The target is CcmA, a bactofilin-family protein from Symbiobacteriaceae.

Target sequence: MFGRRQGDTAGSGRVQTVIGEGTEIRGTIRSTGVMRIDGFLEGTLEHAGELVVGPQGRLVAKVRAKSLALAGEIRGDVQVEGKLELLATARLHGNISAAQLVVHEGAVFEGRSEPNAQASRTPHGSAAPEVPEPHPGPAAPGGPGPRL

Starting nanobody, numbered sequentially along the chain: DVQLVESGGGLVQPGGSLRLSCAASGRTFSKYAYGWFRQAPGKEREFVVAISRNGITLDAVSLEGRFTISRDNAKNTVYLQINSLRPEDTAVYYCASLRSIWIFDPNDPDPVDYWGQGTLVTVSS

Predicted structure:
């Protein structure tokens, strides 16, 4: 049982946690580092780090991360401090808040994009006003919790 | 032999806070996951929160973030911080040593390796 998907980094430090395909989780995950999700989560993910959701990953959840690359499906609100990338297979249903949003051809996004404090600072003095972003108004979920 | 000894239970007022401790012995603490479960009178034991060996946590959605798990590898101890206590939190709280925090894995029907004896938390109404 040890070393299936979780924590098995094979000596690599880049991906620290993998939630493997076939794993179903209900609850709130609080985590750090580089995490990849290929399984199912219902609830909340408060991730203080880089998050990758693979093509088989499916989250019915509120998601916070420092960055997110999405190839699977999220139903719920997403708050990302930095870059939110919707890859070609991504399906996102909910409201988002990110400093930078990249949408690849083929991705599906249904919801509103809300500015966050980081987004209003990051392109503040250099970008043309409000190129693709609607308006400020971030929604922050609850506080952080313990880590895995 | 592996032992898990809970402490810190007692009688508290609604809205109060309590910290439970679980001292582990008999295995290399840093190599394992740990969790807290509880059993209220007349109910089945239910999952509360778990922490992996590398600090990732999972808590039950119904607890609204009021329960925080932590671990101190130097002291071989797992903690449960309970905030905003309610009368329905009255239960025996059990520390558990886990093979993983993914307690819903259908290929691992008994994810708990060892149970503690439990500590009673009573929230007065």
């Amino acid at each position: 049982m040890f070393g299936r998907r979780q924590g098995d980094t094979a000596g690599s430090g880049r991906v620290q946690t993998v939630i493997g395909e076939g794993t179903e989780i209900r609850g709130t995950i609080r985590s750090t580092g580089v995490m990849r999700i290929d399984g199912f989560l219902e609830g909340t993910l408060e991730h203080a780090g880089e998050l990758v959701v693979g093509p088989q990953g499916r989250l019915v959840a509120k998601v916070r991360a420092k960055s997110l690359a999405l190839a699977g499906e999220i139903r719920g609100d997403v708050q990302v401090e930095g870059k939110l990338e919707l890859l070609a297979t991504a399906r996102l249903h909910g409201n988002i808040s990110a400093a930078q949003l990249v949408v690849h051809e083929g991705a599906v996004f249904e919801g509103r994009s809300e500015p966050n404090a980081q987004a209003s600072r990051t392109p503040h003095g250099s970008a043309a006003p409000e190129v693709p972003e609607p308006h400020p108004g971030p929604a922050a979920p609850g506080g952080p919790g313990p880590r895995l | 032999d592996v032992q898990l000894v809970e402490s810190g239970g007692g009688l508290v007022q609604p809205g109060g806070s309590l910290r439970l401790s679980c001292a582990a012995s008999g295995r290399t603490f840093s190599k394992y996951a740990y969790g807290w479960f509880r059993q209220a009178p007349g109910k089945e034991r239910e999952f509360v929160v778990a922490i992996s060996r590398n600090g990732i946590t999972l808590d039950a959605v119904s607890l609204e973030g009021r329960f925080t798990i932590s671990r101190d590898n130097a002291k071989n101890t797992v903690y449960l911080q309970i905030n905003s206590l309610r009368p329905e939190d009255t239960a025996v709280y059990y520390c558990a040593s886990l093979r993983s925090i993914w307690i819903f894995d259908p290929n691992d029907p008994d994810p708990v390796d060892y149970w503690g004896q439990g500590t009673l938390v009573t929230v007065s109404s």

Every structure and every change in binding below is a prediction, not a measurement.

## Variant 1

What happens when the nanobody's CDR3 takes Ser100 to Val and Asp108 to Glu?

Predicted binding is much weaker. Neither original residue holds a steady target contact, yet the variant cannot be placed reliably, so the contacts leave the loss unexplained. The starting design remains the running best.

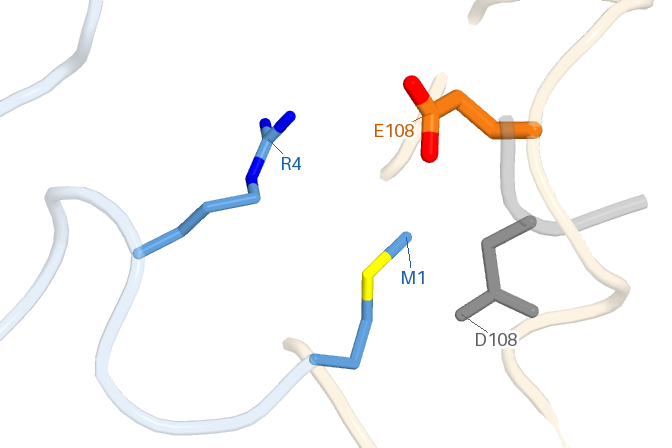
Asp108 to Glu is overlaid on the earlier pose near Met1 and Arg4, with the old side chain gray, the new one orange and target residues blue. Here and below, any dashes link polar atoms that lie close in one sampled model; some don't hold up in repeat predictions, and the text doesn't count them.

## Variant 2

How does Phe104 to Trp, in CDR3, fare?

It is predicted to bind worse and is dropped. Phenylalanine only grazes the target's Glu24 and Arg26, whereas tryptophan rests against Glu24. However, the pose shifts and the nanobody's Trp102 loses contact with the target's Thr23, suggesting that the larger ring disturbs its neighbors.

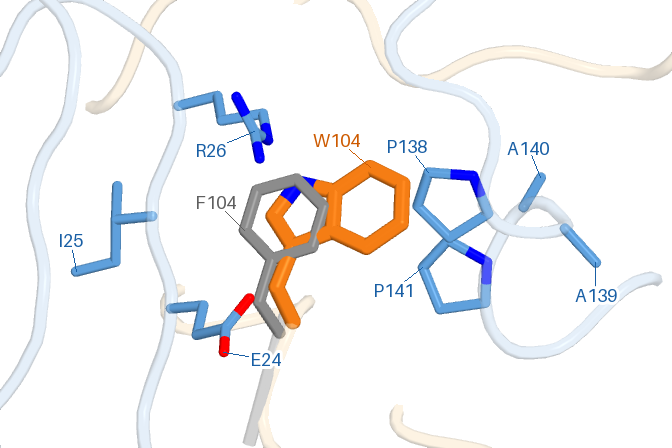
Phe104 to Trp appears near the target's Glu24, Ile25 and Arg26, with the old binder overlaid on the new pose.

## Variant 3

What does Ser52 to Tyr do in CDR2?

It is predicted to destabilize the complex severely and is not kept. Serine has no lasting target contact, and tyrosine leaves the pose uncertain. The ring may crowd the loop, though no contact shows this.

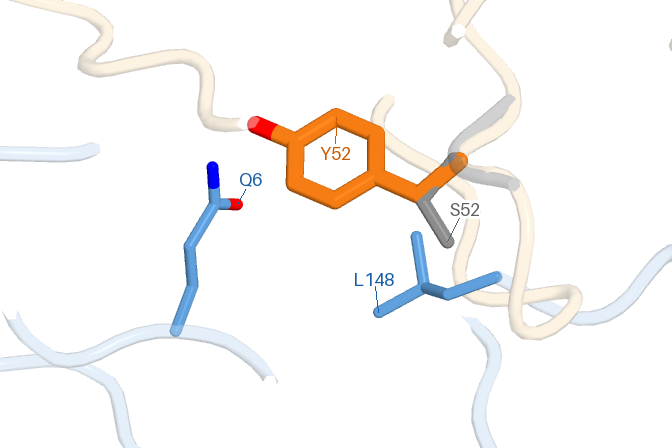
Ser52 to Tyr is overlaid on the earlier pose near the target's Gln6 and Leu148.

## Variant 4

What follows from Thr57 to Lys with Asp59 to Gly, both in CDR2?

Predicted affinity falls sharply, and both are discarded. The original residues form backbone hydrogen bonds with the target's Arg30 and Thr28, respectively, but the variant has no dependable pose. Losing strand-favoring threonine or adding flexible glycine could loosen this pairing.

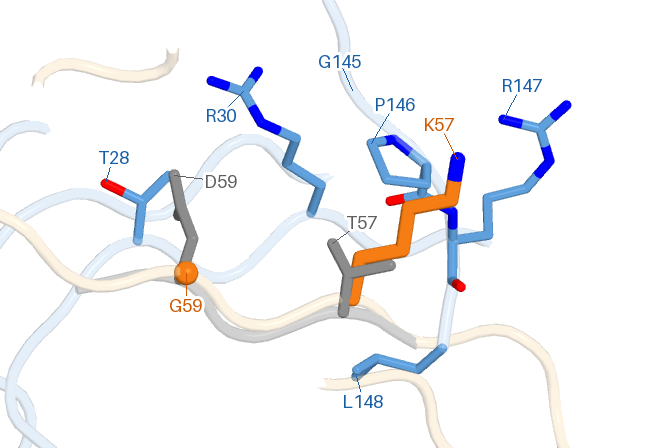
Thr57 to Lys and Asp59 to Gly are overlaid on the earlier pose near the target's Thr28 and Arg30.

## Variant 5

How does Tyr32 to Glu, in CDR1, affect the complex?

Predicted binding is about the same, so the running best stands. The pose shifts, but neither side chain steadily touches the target, which probably explains why the added charge matters little.

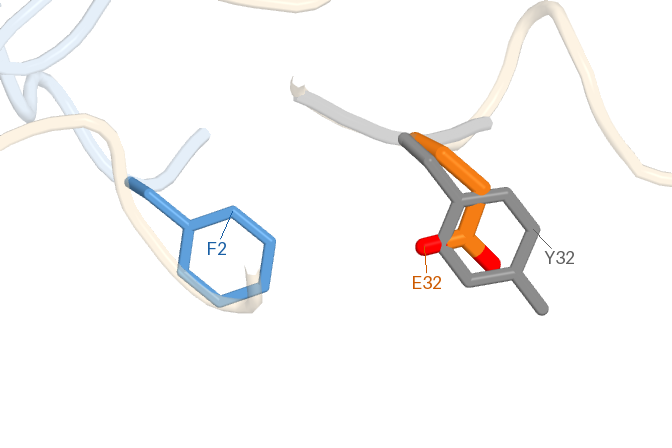
Tyr32 to Glu is shown with the target's Phe2.

## Variant 6

What comes of Gly55 to Ala and Thr57 to Phe in CDR2?

The pair is predicted to bind far worse and is rejected. Gly55 originally brushes the target's Arg30 while Thr57 bonds to its backbone; afterward, the placement is unreliable. Thr57 has now been replaced in two losing variants, though never alone.

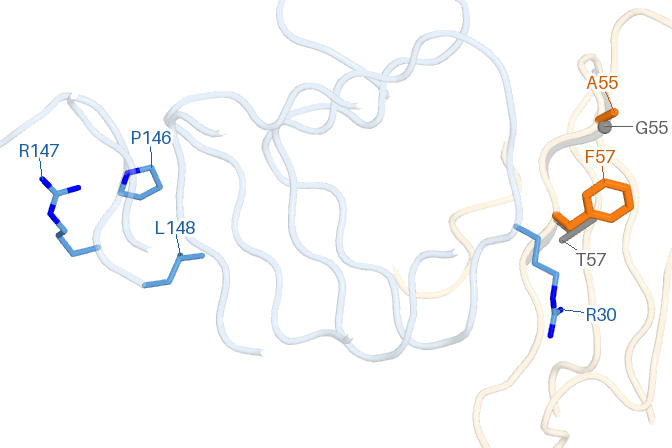
Thr57 to Phe and Gly55 to Ala are shown with the target's Arg30 and Pro146 through Leu148.

## Variant 7

What about Asp59 to Asn in CDR2 with Ile101 to Met in CDR3?

Predicted affinity drops steeply, and neither is retained. Asp59 lies against the target's Thr28 and bonds to its backbone, while Ile101 has no steady contact. Asparagine could in principle make the same bond, so the contacts do not explain why no trustworthy pose emerges.

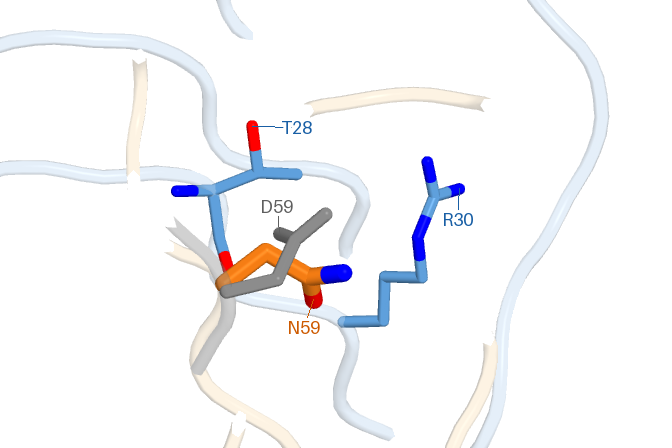
Asp59 to Asn is overlaid on the earlier pose near the target's Thr28 and Arg30.

## Variant 8

How does the complex respond to Ile56 to Tyr in CDR2?

Predicted binding is far weaker, so isoleucine stays. It nestles against the target's Thr17 and Ser31, whereas tyrosine yields no clear binding arrangement. This spot may be too tight for an aromatic ring.

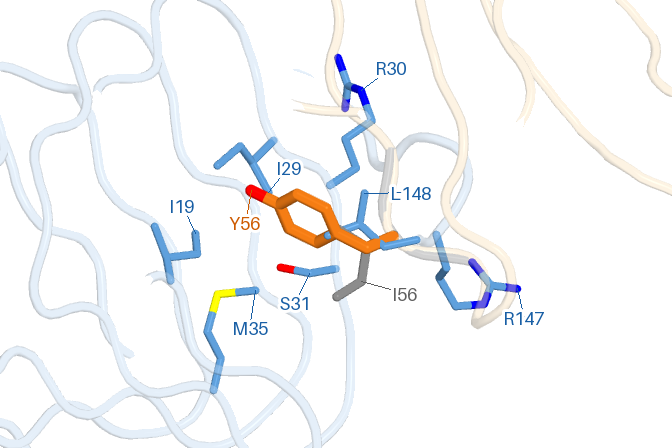
Ile56 to Tyr is overlaid on the earlier pose near the target's Ile29, Arg30, Ser31 and Met35.

## Variant 9

What do Ile51 to Asp and Asn54 to Asp do in CDR2?

They are predicted to destabilize the complex greatly and are dropped. Neither original residue steadily contacts the target, yet the pose becomes uncertain. Position 51 usually faces a nanobody's core, where a charge could upset the loop.

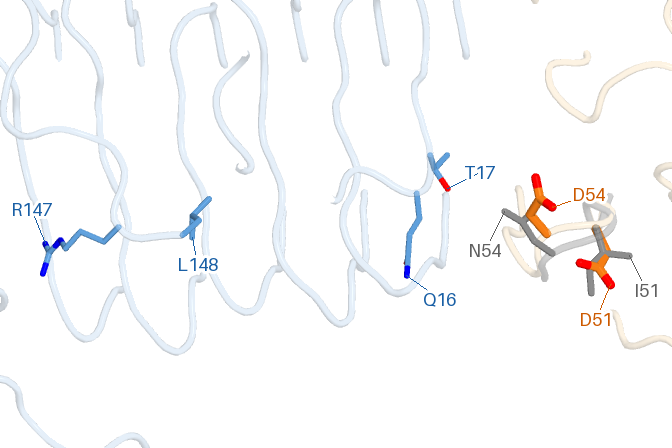
Asn54 to Asp and Ile51 to Asp are shown near the target's Gln16 and Thr17.

## Variant 10

How do Gly55 to Ser in CDR2 and Ser100 to Asn in CDR3 fare?

Predicted affinity is essentially unchanged, and neither is adopted. Position 55 still only skims the target's Arg30, and position 100 still lacks a steady contact. The pose shifts, bringing the nanobody's Pro106 against the target's Gly22 without evident benefit.

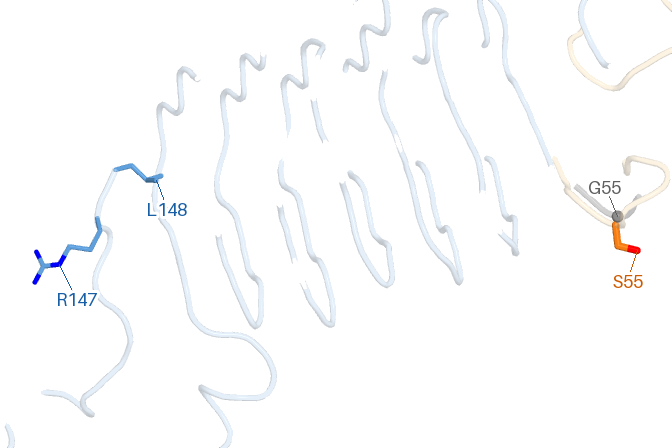
Gly55 to Ser is shown with the target's Arg147 and Leu148.

## Variant 11

What results from Asn54 to Asp with Ile56 to Ser in CDR2?

This variant is predicted to bind much worse and is set aside. Asn54 has no steady contact to lose, but Ile56 touches the target's Thr17 and Ser31, and the new pair gives no reliable pose. It may remove that packing without supplying a substitute.

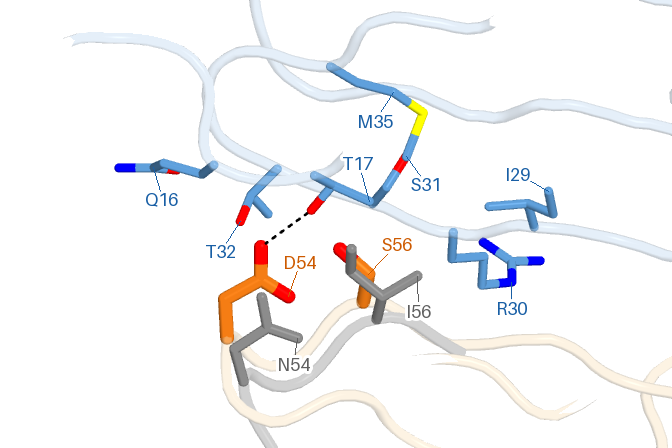
Ile56 to Ser and Asn54 to Asp are shown near the target's Gln16, Thr17, Ser31 and Thr32.

## Variant 12

What is the effect of Ile51 to Lys and Asn54 to Pro in CDR2?

Predicted binding weakens greatly, leaving the running best in place. The pose is unresolved, although neither original residue has a steady target contact. A buried charge or proline's rigid backbone might distort the loop.

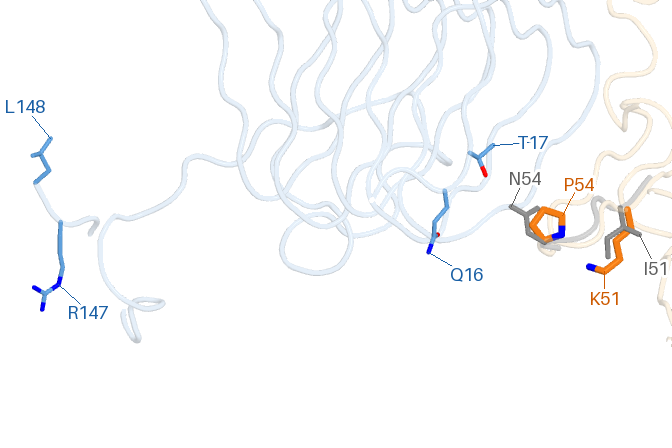
Asn54 to Pro and Ile51 to Lys are shown near the target's Gln16 and Thr17.

## Variant 13

What happens with Ser52 to Glu and Ile56 to Glu in CDR2?

Predicted affinity falls a long way, and both are discarded. No credible pose replaces the one in which Ile56 meets the target's Thr17 and Ser31. Ser52 has no steady contact, but two long, acidic side chains may crowd or repel each other.

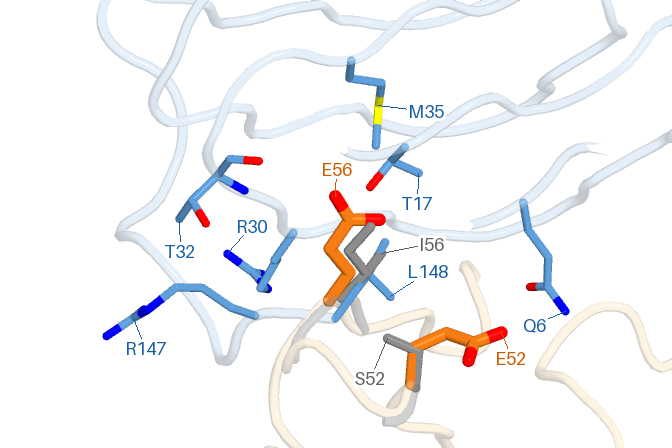
Ile56 to Glu and Ser52 to Glu are overlaid on the earlier pose near the target's Thr17, Arg30 and Thr32.

## Variant 14

How do Asn54 to Arg and Ile56 to Asp perform in CDR2?

Predicted binding is stronger, and this becomes the running best. Where asparagine had no steady contact, Arg54 leans on the target's Gln16 and hydrogen bonds to Thr32's side chain and backbone. Asp56 gives up isoleucine's contact with Thr17, keeps Ser31 and also bonds to Thr32's backbone. This polar patch seems to suit hydrogen-bonding partners, though neither mutation is tested alone.

The pose also shifts: the nanobody's Trp102 trades the target's Thr23 for Thr17, and its Asp105 hydrogen bonds to Thr23.

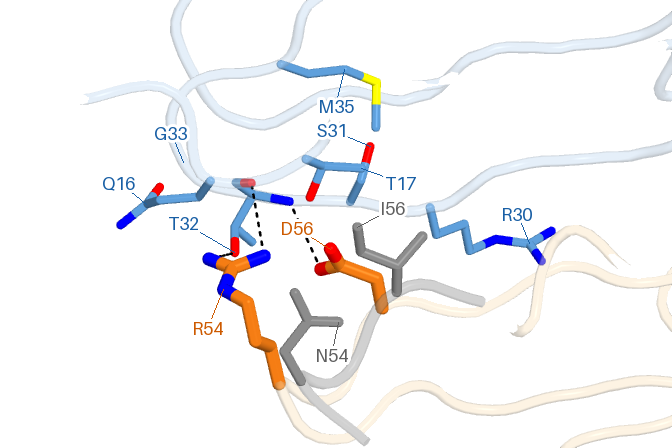
Ile56 to Asp and Asn54 to Arg are shown with the target's Gln16, Thr17, Ser31 and Thr32.

## Variant 15

What do Leu58 to Ile in CDR2 and Asp105 to Ile in CDR3 bring?

Predicted affinity falls, so neither is carried forward. Position 58 keeps the target's Ile25 but exchanges Gly27 for Ile29. Ile105 cannot make aspartate's hydrogen bond to the target's Thr23 and merely grazes Glu24. In the shifted pose, the nanobody's Trp102 also loses the target's Ile25. Any of these losses could contribute.

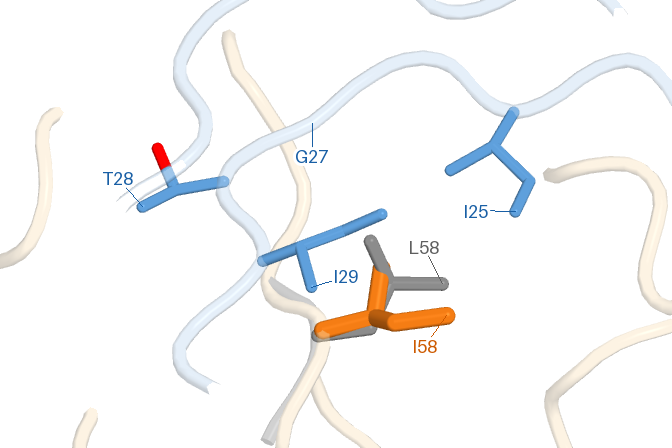
Leu58 to Ile is shown with the target's Ile25, Gly27, Thr28 and Ile29.

## Variant 16

What follows from Asp59 to Thr in CDR2 and Phe104 to Gly in CDR3?

The pair is predicted to stabilize the complex and joins the running best. Thr59 preserves the backbone bond to the target's Thr28 but loses the salt bridge that Asp59 makes with Arg30 in the preceding running best. The nanobody's Glu64 takes over that bridge and touches Thr28. Gly104, like phenylalanine, only brushes the target's Glu24. Threonine's preference for strands or reduced bulk at 104 may help, but their effects cannot be separated.

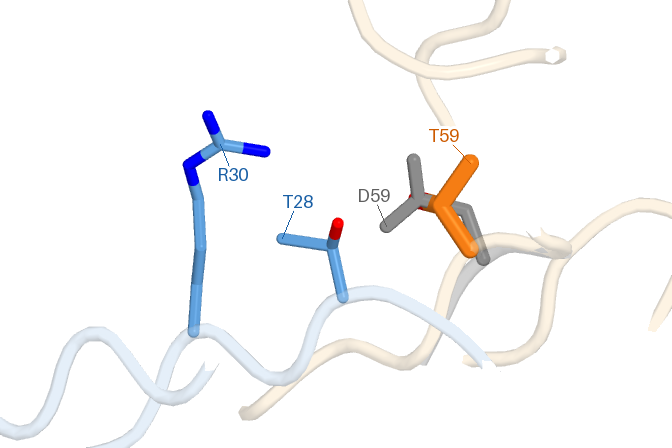
Asp59 to Thr is shown with the target's Thr28 and Arg30.

## Variant 17

How does Ala33 to Asp, in CDR1, fare?

It is predicted to bind better and is kept. Neither side chain steadily contacts the target, but the nanobody's Gly104 gains a backbone hydrogen bond with the target's Glu24, and its Pro106 settles against Gly22. The effect is probably indirect, through the positioning of CDR3.

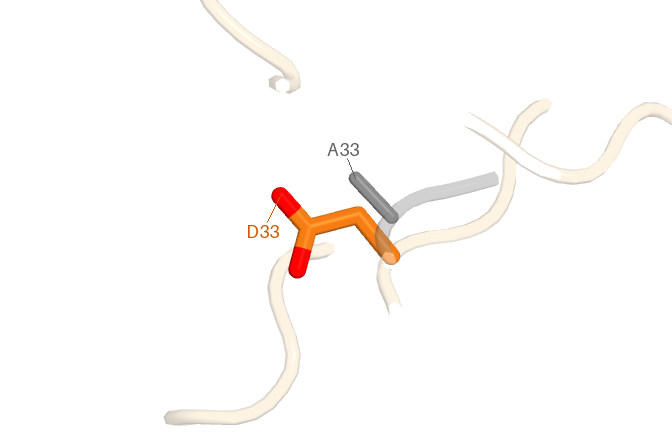
Ala33 to Asp is shown, with no target residue close enough to draw.

## What the predictions favor

Variant 17 is the overall best, carrying Ala33 to Asp, Asn54 to Arg, Ile56 to Asp, Asp59 to Thr and Phe104 to Gly. Its modelled interface is confident, and it is predicted to bind far better than the start.

Final sequence: DVQLVESGGGLVQPGGSLRLSCAASGRTFSKYDYGWFRQAPGKEREFVVAISRRGDTLTAVSLEGRFTISRDNAKNTVYLQINSLRPEDTAVYYCASLRSIWIGDPNDPDPVDYWGQGTLVTVSS

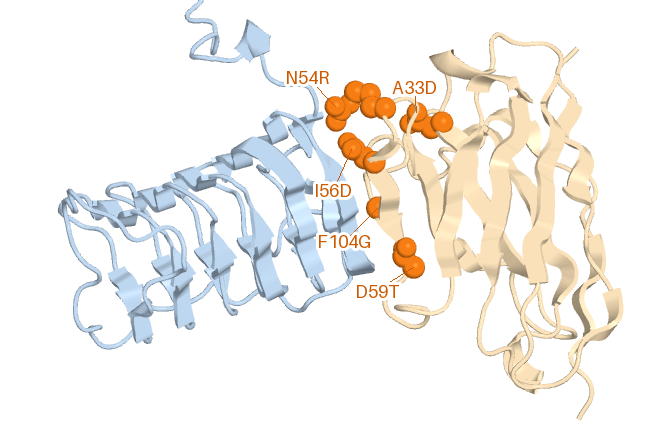
The final complex shows the target in pale blue, the binder in pale orange and the changed side chains as orange spheres.

The predictions favor a binder that pairs with the target's strands: the nanobody's Thr57, Thr59 and Gly104 bond backbone to backbone with Arg30, Thr28 and Glu24, respectively. Hydrophobic side chains supply the packing, with Leu58 on the target's Ile25 and Gly27, Pro106 on its Gly22, and Trp102 across its Thr17, Ile19, Ile25, Ile29 and Met35. The target's polar patch of Gln16, Thr17, Ser31 and Thr32 suits hydrogen-bonding side chains, here Arg54 and Asp56 together, while Asp33 appears to help from a distance.

The predictions argue against large rings at nanobody positions 52, 56 and 104. Less certainly, because these mutations come only in pairs, they also discourage charges at 51, replacing Thr57, and introducing isoleucine at 58 and 105.